The starting design was a helical minibinder of 63 residues, and the modelling could not settle on how it sat against its target, barstar (the barnase inhibitor) from Actinomycetes. All structures and changes in binding described here were computed, not measured.

Target sequence: MELSEREYFAAVGTRPGMYVSRPSFLTLSAFVTGYGECAARHGAGALDGWREWLIARSGKQDSPSIWWALVLDIAFPNGWTDPSDLGPADEAHAVEALFELLDEFLARVNTA

Starting binder sequence: MTKKEKKEELNYEMGYVYNALVGYLFRKYKGDYKEFNKESDKLFKLFHKIADELDKIIDKEPN

Backbone model:
């Protein structure tokens, strides 16, 4: 049975240390960026529309913001300042939000 | 070490071994991405199952 993108990212989110040394929001964001770039270069398109979906989900207009900043906007509606220096609780919340949003996005793509 | 820290160490060690075995599969099935993907998906599922079982051992340790 072939592993779906949704199943893959759910597993990554459960055990991020298997995929990234010293997991953090920014290191996992880099992992997701690399995954998407590789897929796009090889015609897989696994994360096609991910940034656009985040823009719509966050309520932002067409913006040059990098996609992980949009994730933080959703995770911290009262604001955020420095993603490289989040406290432990905020770090955990940001990482949780990342994988929850990925799961939501990948579920919608599968039903389209 | 806390149970959380032990599980984080387990994930790191599992990731190291997992990536080495993916490398073996890549060399074995070089140029045959279909067979590589098939076998690597099996390995992926197996490693997560093993890690889940090892978490249970950690969970049973005294605090």
């Amino acid at each position: 049975m072939e592993l779906s993108e949704r199943e893959y990212f759910a597993a990554v989110g459960t055990r991020p240390g298997m995929y990234v040394s010293r997991p953090s929001f920014l290191t996992l964001s880099a992992f997701v960026t690399g995954y998407g770039e590789c897929a796009a270069r090889h015609g897989a398109g696994a994360l096609d529309g991910w940034r656009e979906w985040l823009i719509a989900r966050s309520g932002k207009q067409d913006s040059p913001s990098i996609w992980w900043a949009l994730v933080l906007d959703i995770a911290f509606p009262n604001g955020w300042t420095d993603p490289s220096d989040l406290g432990p609780a905020d770090e955990a919340h940001a990482v949780e939000a990342l994988f929850e949003l990925l799961d939501e996005f990948l579920a919608r793509v599968n039903t389209a | 070490m806390t149970k959380k820290e032990k599980k984080e160490e387990l994930n790191y060690e599992m990731g190291y071994v997992y990536n080495a075995l993916v490398g073996y599969l890549f060399r074995k099935y070089k140029g045959d991405y279909k067979e590589f993907n098939k076998e690597s998906d099996k390995l992926f599922k197996l490693f997560h199952k093993i890690a889940d079982e090892l978490d249970k051992i950690i969970d049973k340790e005294p605090n």

Each step made replacements in the baseline, meaning the best binder design up to that point.

## Step 1: positions 11, 45 and 48

Replacing N with H at position 11, K with F at 45 and H with N at 48 made predicted binding stronger, and this became the baseline. The binder now had a defined pose. H11, on its first helix, lay against target R15, G17 and M18. On its second helix, F45 covered target M1 and L3, and N48 hydrogen-bonded to target Y19. A phenyl ring plausibly suited those greasy residues better than lysine, although no replacement was tested alone.

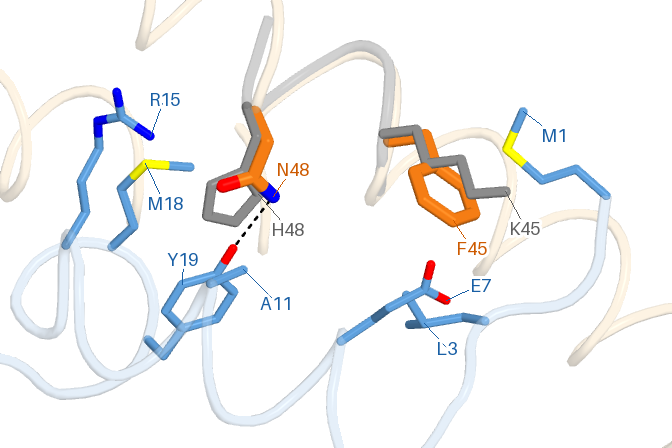
H to N at 48 and K to F at 45 near target M1, L3 and Y19, with old side chains gray, new ones orange and target residues blue. Dashes in these pictures mark polar contacts in a single prediction; the text counts only contacts that most of the models share.

## Step 2: positions 19, 37 and 47

With N to Y at position 19, N to K at 37 and F to M at 47, the modelled interaction got stronger, and all three were kept. Neither asparagine had made a steady contact. Binder Y19 now rested against target Y19 and hydrogen-bonded to its backbone, while K37 formed a salt bridge with target E2. N48 also gained a hydrogen bond to target R15. These gains apparently outweighed the losses: M47 only grazed target M18, where F47 had packed, and binder Y12 left target S21.

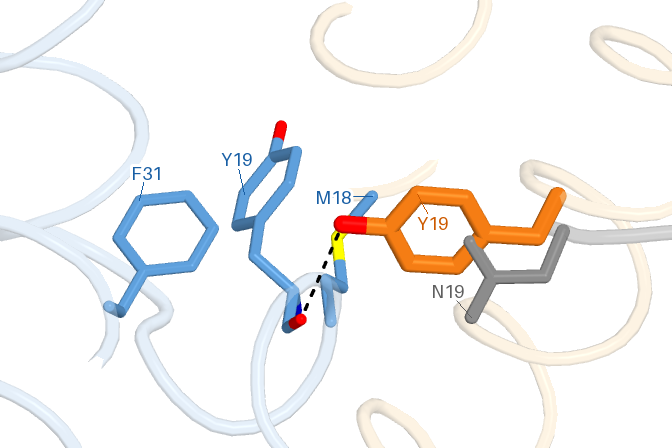
N to Y at 19, beside target M18, Y19 and F31.

## Step 3: positions 44 and 45

The variant with F to Y at position 44 and F to H at 45 was far inferior by the score and was dropped. Y44 retained the packing of F44 against target L3, Y8, A11 and Y19, adding hydrogen bonds to target Y19 and the Y8 backbone. H45 traded target M1 and L3 for a hydrogen bond to E7, and binder H11 lost target M18. The new bonds may not have repaid the cost of putting polar groups on a hydrophobic patch.

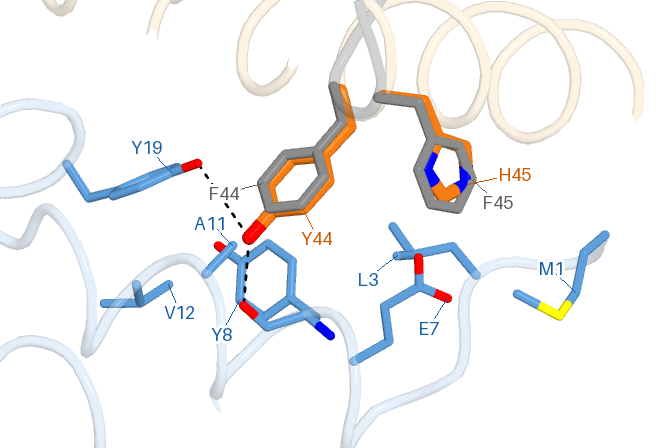
F to Y at 44 and F to H at 45, with target M1, L3, E7, Y8 and Y19.

## Step 4: positions 19, 48 and 55

Y to M at position 19, N to S at 48 and D to F at 55 made predicted binding much weaker, so the baseline stood. No reliable pose remained. Binder Y19, N48 and D55 had supplied hydrogen bonds and a salt bridge around target Y19 and R15, and removing them together probably left too little to orient the binder.

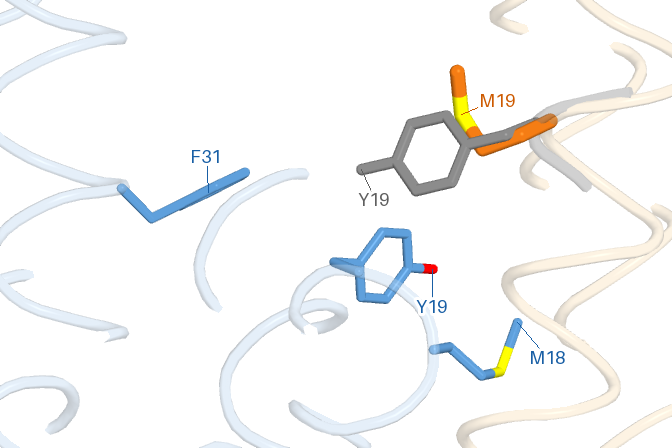
Y to M at 19, overlaid on the earlier pose near target M18, Y19 and F31.

## Step 5: position 14

M to A at position 14 left predicted binding about the same and was not adopted. Alanine still touched target M18, as methionine had, although binder H11 lost its contact there. The long side chain therefore seemed dispensable.

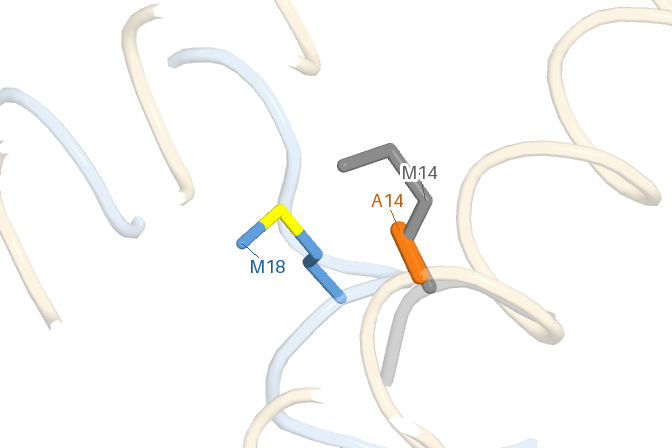
M to A at 14, next to target M18.

## Step 6: positions 19 and 55

After Y to M at position 19 and D to E at 55, the design was expected to be a weaker binder and was set aside. E55 preserved the salt bridge to target R15, but M19 replaced neither the packing nor the hydrogen bond at target Y19. Binder D41 also lost its hydrogen bond to target L3, and F45 its packing there. The missing tyrosine was the likelier cause, though it was not isolated.

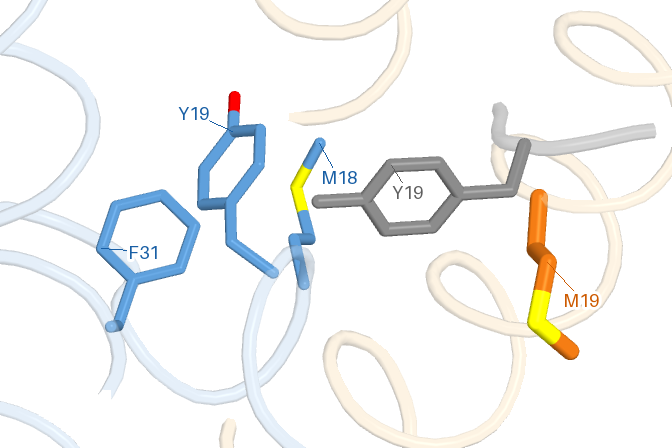
Y to M at 19, with target M18, Y19 and F31.

## Step 7: positions 41 and 44

D to Q at position 41 with F to M at 44 made the modelled interaction much weaker, and neither was retained. Q41 reached target Y8 and Y35 but lacked the hydrogen bond from D41 to the target L3 backbone, and M44 no longer touched L3. Binder K37 switched from target E2 to E5, binder Y33 met target H42, and binder H11 left target G17. A looser hold on target L3 may have let the binder shift.

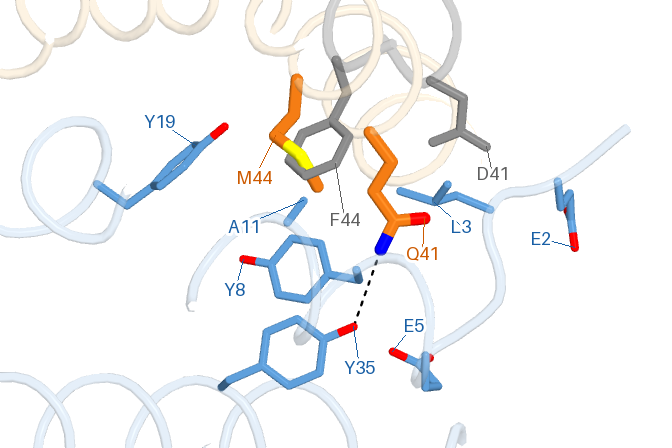
F to M at 44 and D to Q at 41, among target L3, Y8, Y19 and Y35.

## Step 8: positions 14 and 41

M to E at position 14 and D to P at 41 gave a design far inferior by the score, leaving the baseline unchanged. It could not be placed with confidence. Proline probably disturbed the second helix while removing the hydrogen bond to target L3, and glutamate would have put a charge beside hydrophobic target M18.

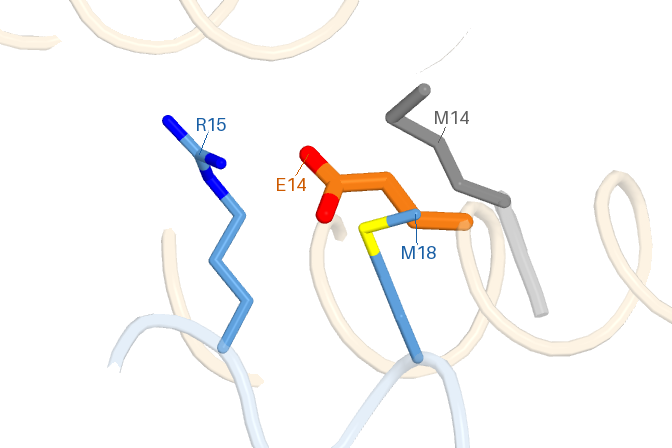
M to E at 14, superimposed on the earlier pose by target R15 and M18.

## Step 9: positions 33 and 57

With Y to F at position 33 and I to E at 57, predicted binding was stronger, and both entered the baseline. Neither position had steady target contact before or after, and binder K37 lost its salt bridge to target E2. The contacts did not explain the gain.

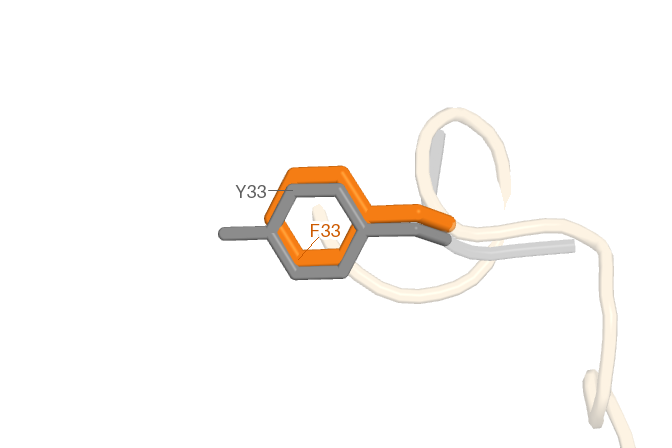
Y to F at 33, with no target residue near enough to draw.

## Step 10: positions 19 and 48

Y to Q at position 19 plus N to H at 48 weakened the modelled interaction and was discarded. H48 kept the hydrogen bonds to target R15 and Y19 and added packing against both, along with target A11 and M18. Binder Y12 regained target S21. However, Q19 made no lasting contact, binder F44 lost target Y19, and binder H11 lost target M18. Giving up the tyrosine may again have cost more than the extra packing returned.

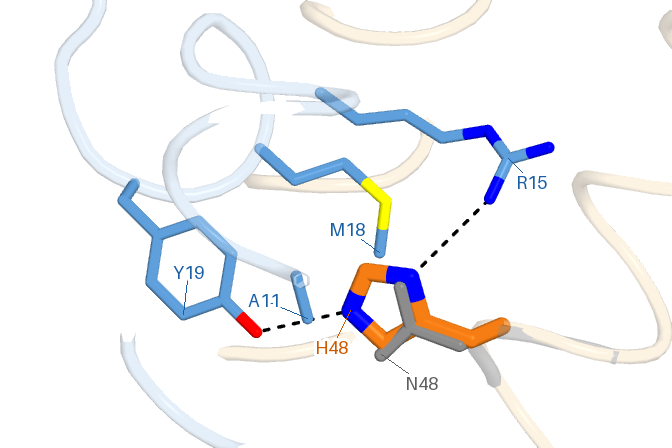
N to H at 48, facing target A11, R15, M18 and Y19.

## Step 11: positions 14, 44 and 55

Combining M to R at position 14, F to L at 44 and D to P at 55 made predicted binding far weaker, and the baseline stayed. There was no dependable pose to inspect. Likely problems included a positive charge near target R15, less bulk against the hydrophobic patch, and a helix-breaking proline in place of a salt bridge.

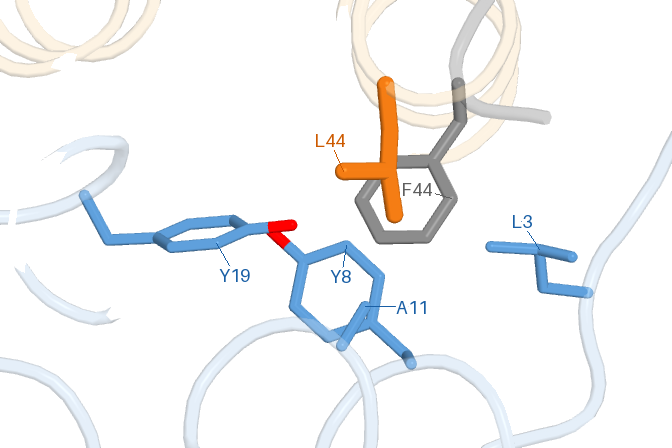
F to L at 44, with target L3, Y8, A11 and Y19.

## Step 12: position 37

K to S at position 37 was inferior by the score, so lysine remained. By then K37 only brushed target E2 and L3, and serine made no steady contact. Longer-range attraction to target E2 might have mattered, but the contacts offered little explanation.

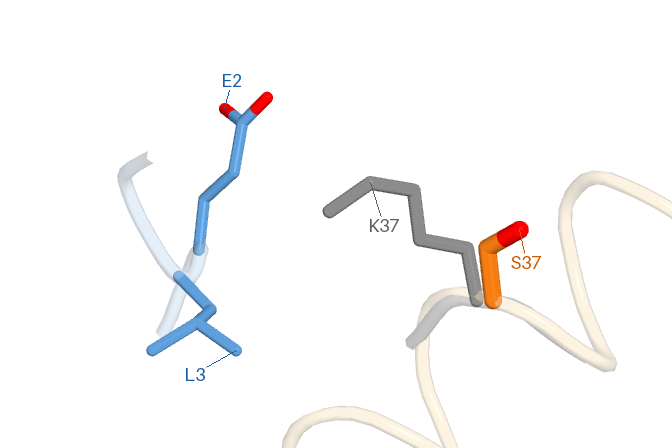
K to S at 37, near target E2 and L3.

## Step 13: positions 15, 19 and 44

G to V at position 15, Y to W at 19 and F to I at 44 produced what was expected to be a much weaker binder, and none was kept. V15 packed against target M18, Y19 and S21, whereas glycine had only skimmed M18, and contacts appeared elsewhere with target R22 and E2. W19 kept the backbone hydrogen bond to target Y19 but lost the packing, and I44 no longer reached target A11 or Y19. Binder H11 and F45 also lost target M18 and L3, respectively. The added contacts apparently could not replace the aromatic fit.

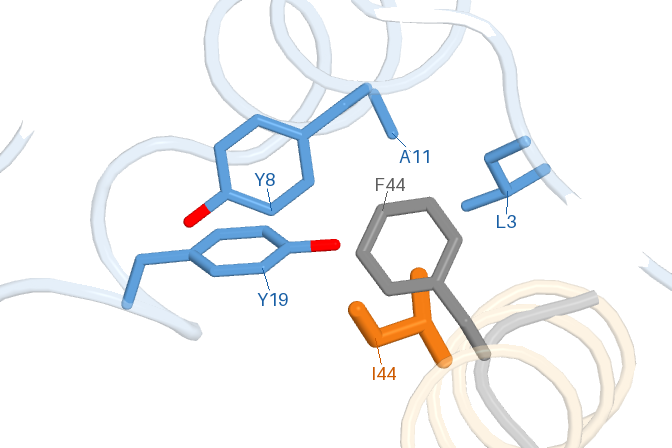
F to I at 44, beside target L3, Y8, A11 and Y19.

## Step 14: position 16

Y to K at position 16 was superior by the score and was carried forward. Neither side chain touched the target consistently, and binder N48 lost its hydrogen bond to target R15. The gain belonged to this single replacement, but the contacts did not show why.

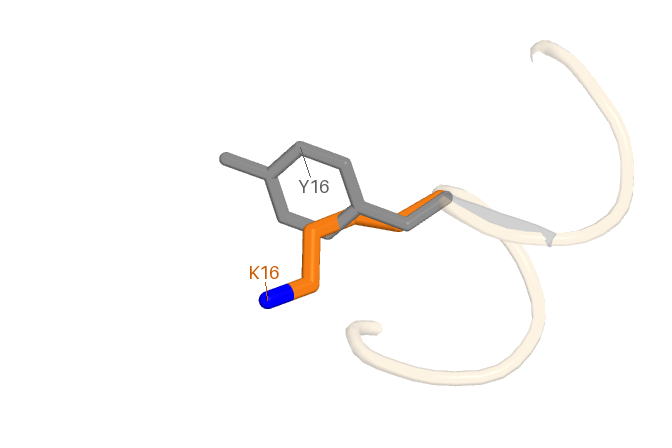
Y to K at 16, with no target residue within drawing range.

## Step 15: positions 11, 15 and 41

With H to R at position 11, G to S at 15 and D to G at 41, the modelled interaction got much weaker, and the baseline held. The pose became uncertain. Arginine may have been repelled by target R15, against which H11 had rested. Glycine removed the side chain that bonded to target L3 and could also have loosened the helix.

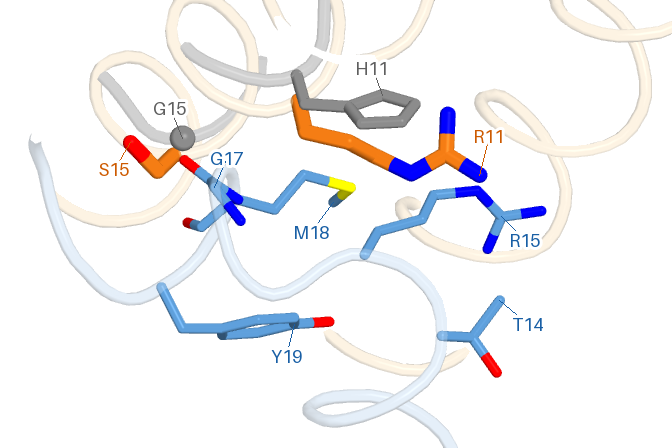
H to R at 11 and G to S at 15, laid onto the earlier pose near target R15, G17 and M18.

## Step 16: positions 14 and 44

M to W at position 14 and F to Y at 44 left predicted binding much weaker and were not taken up. W14 still lay against target M18, and Y44 kept its packing and added the same hydrogen bonds as in step 3. Binder Y18 gained target M18 and binder N48 bonded to target R15, but binder H11 and A51 lost target M18, and F45 lost target E2. Both Y44 variants fared badly, suggesting a poorly tolerated hydroxyl, although each carried another replacement.

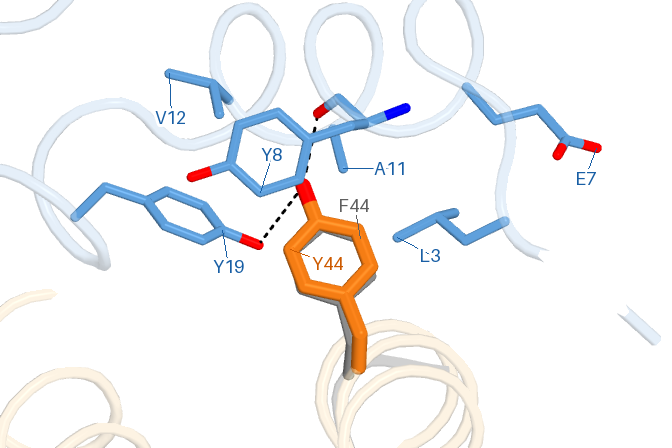
F to Y at 44, among target L3, Y8, A11 and Y19.

## The final design and its interface

The best design came from step 14 and combined the replacements of steps 1, 2, 9 and 14. It was far superior to the start by the score and had a confidently predicted interface.

Final binder sequence: MTKKEKKEELHYEMGKVYYALVGYLFRKYKGDFKEFKKESDKLFFLMNKIADELDKEIDKEPN

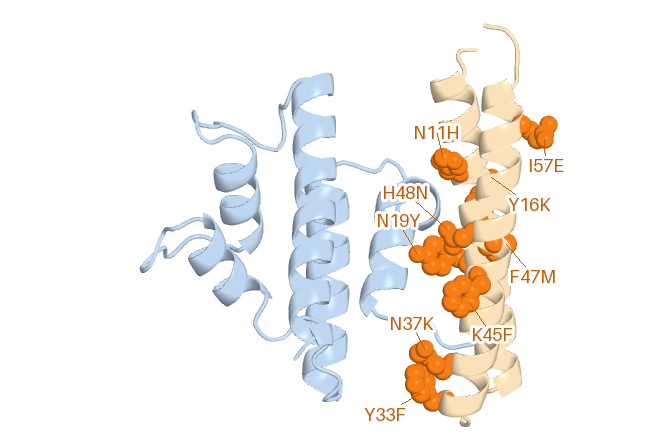
The whole final complex, with the target pale blue, the binder pale orange and side chains changed from the start as orange spheres.

The predictions favored a hydrophobic center, with binder F44 against target L3, Y8, A11 and Y19, and binder F45 over the target's first three residues. On the first helix they favored tyrosine at 19, which both packed against target Y19 and bonded to its backbone, with binder Y18 alongside. Binder H11 and M14 met target M18, though alanine served about as well at 14.

Around that center, the favored design placed short polar side chains: D41 at the target L3 backbone, N48 at target Y19, and D52 and D55 in salt bridges with target R15, beside the small binder A51. Lysines at 16 and 37 and the F33 and E57 pair were also preferred, without a clear basis in the contacts.

The predictions argued against polar or nonaromatic replacements for F44, losing the tyrosine at 19 or the aspartate at 41, putting charged residues at 11 or 14, and introducing proline into the second helix. Those warnings all came from combined replacements, so they are patterns rather than isolated effects.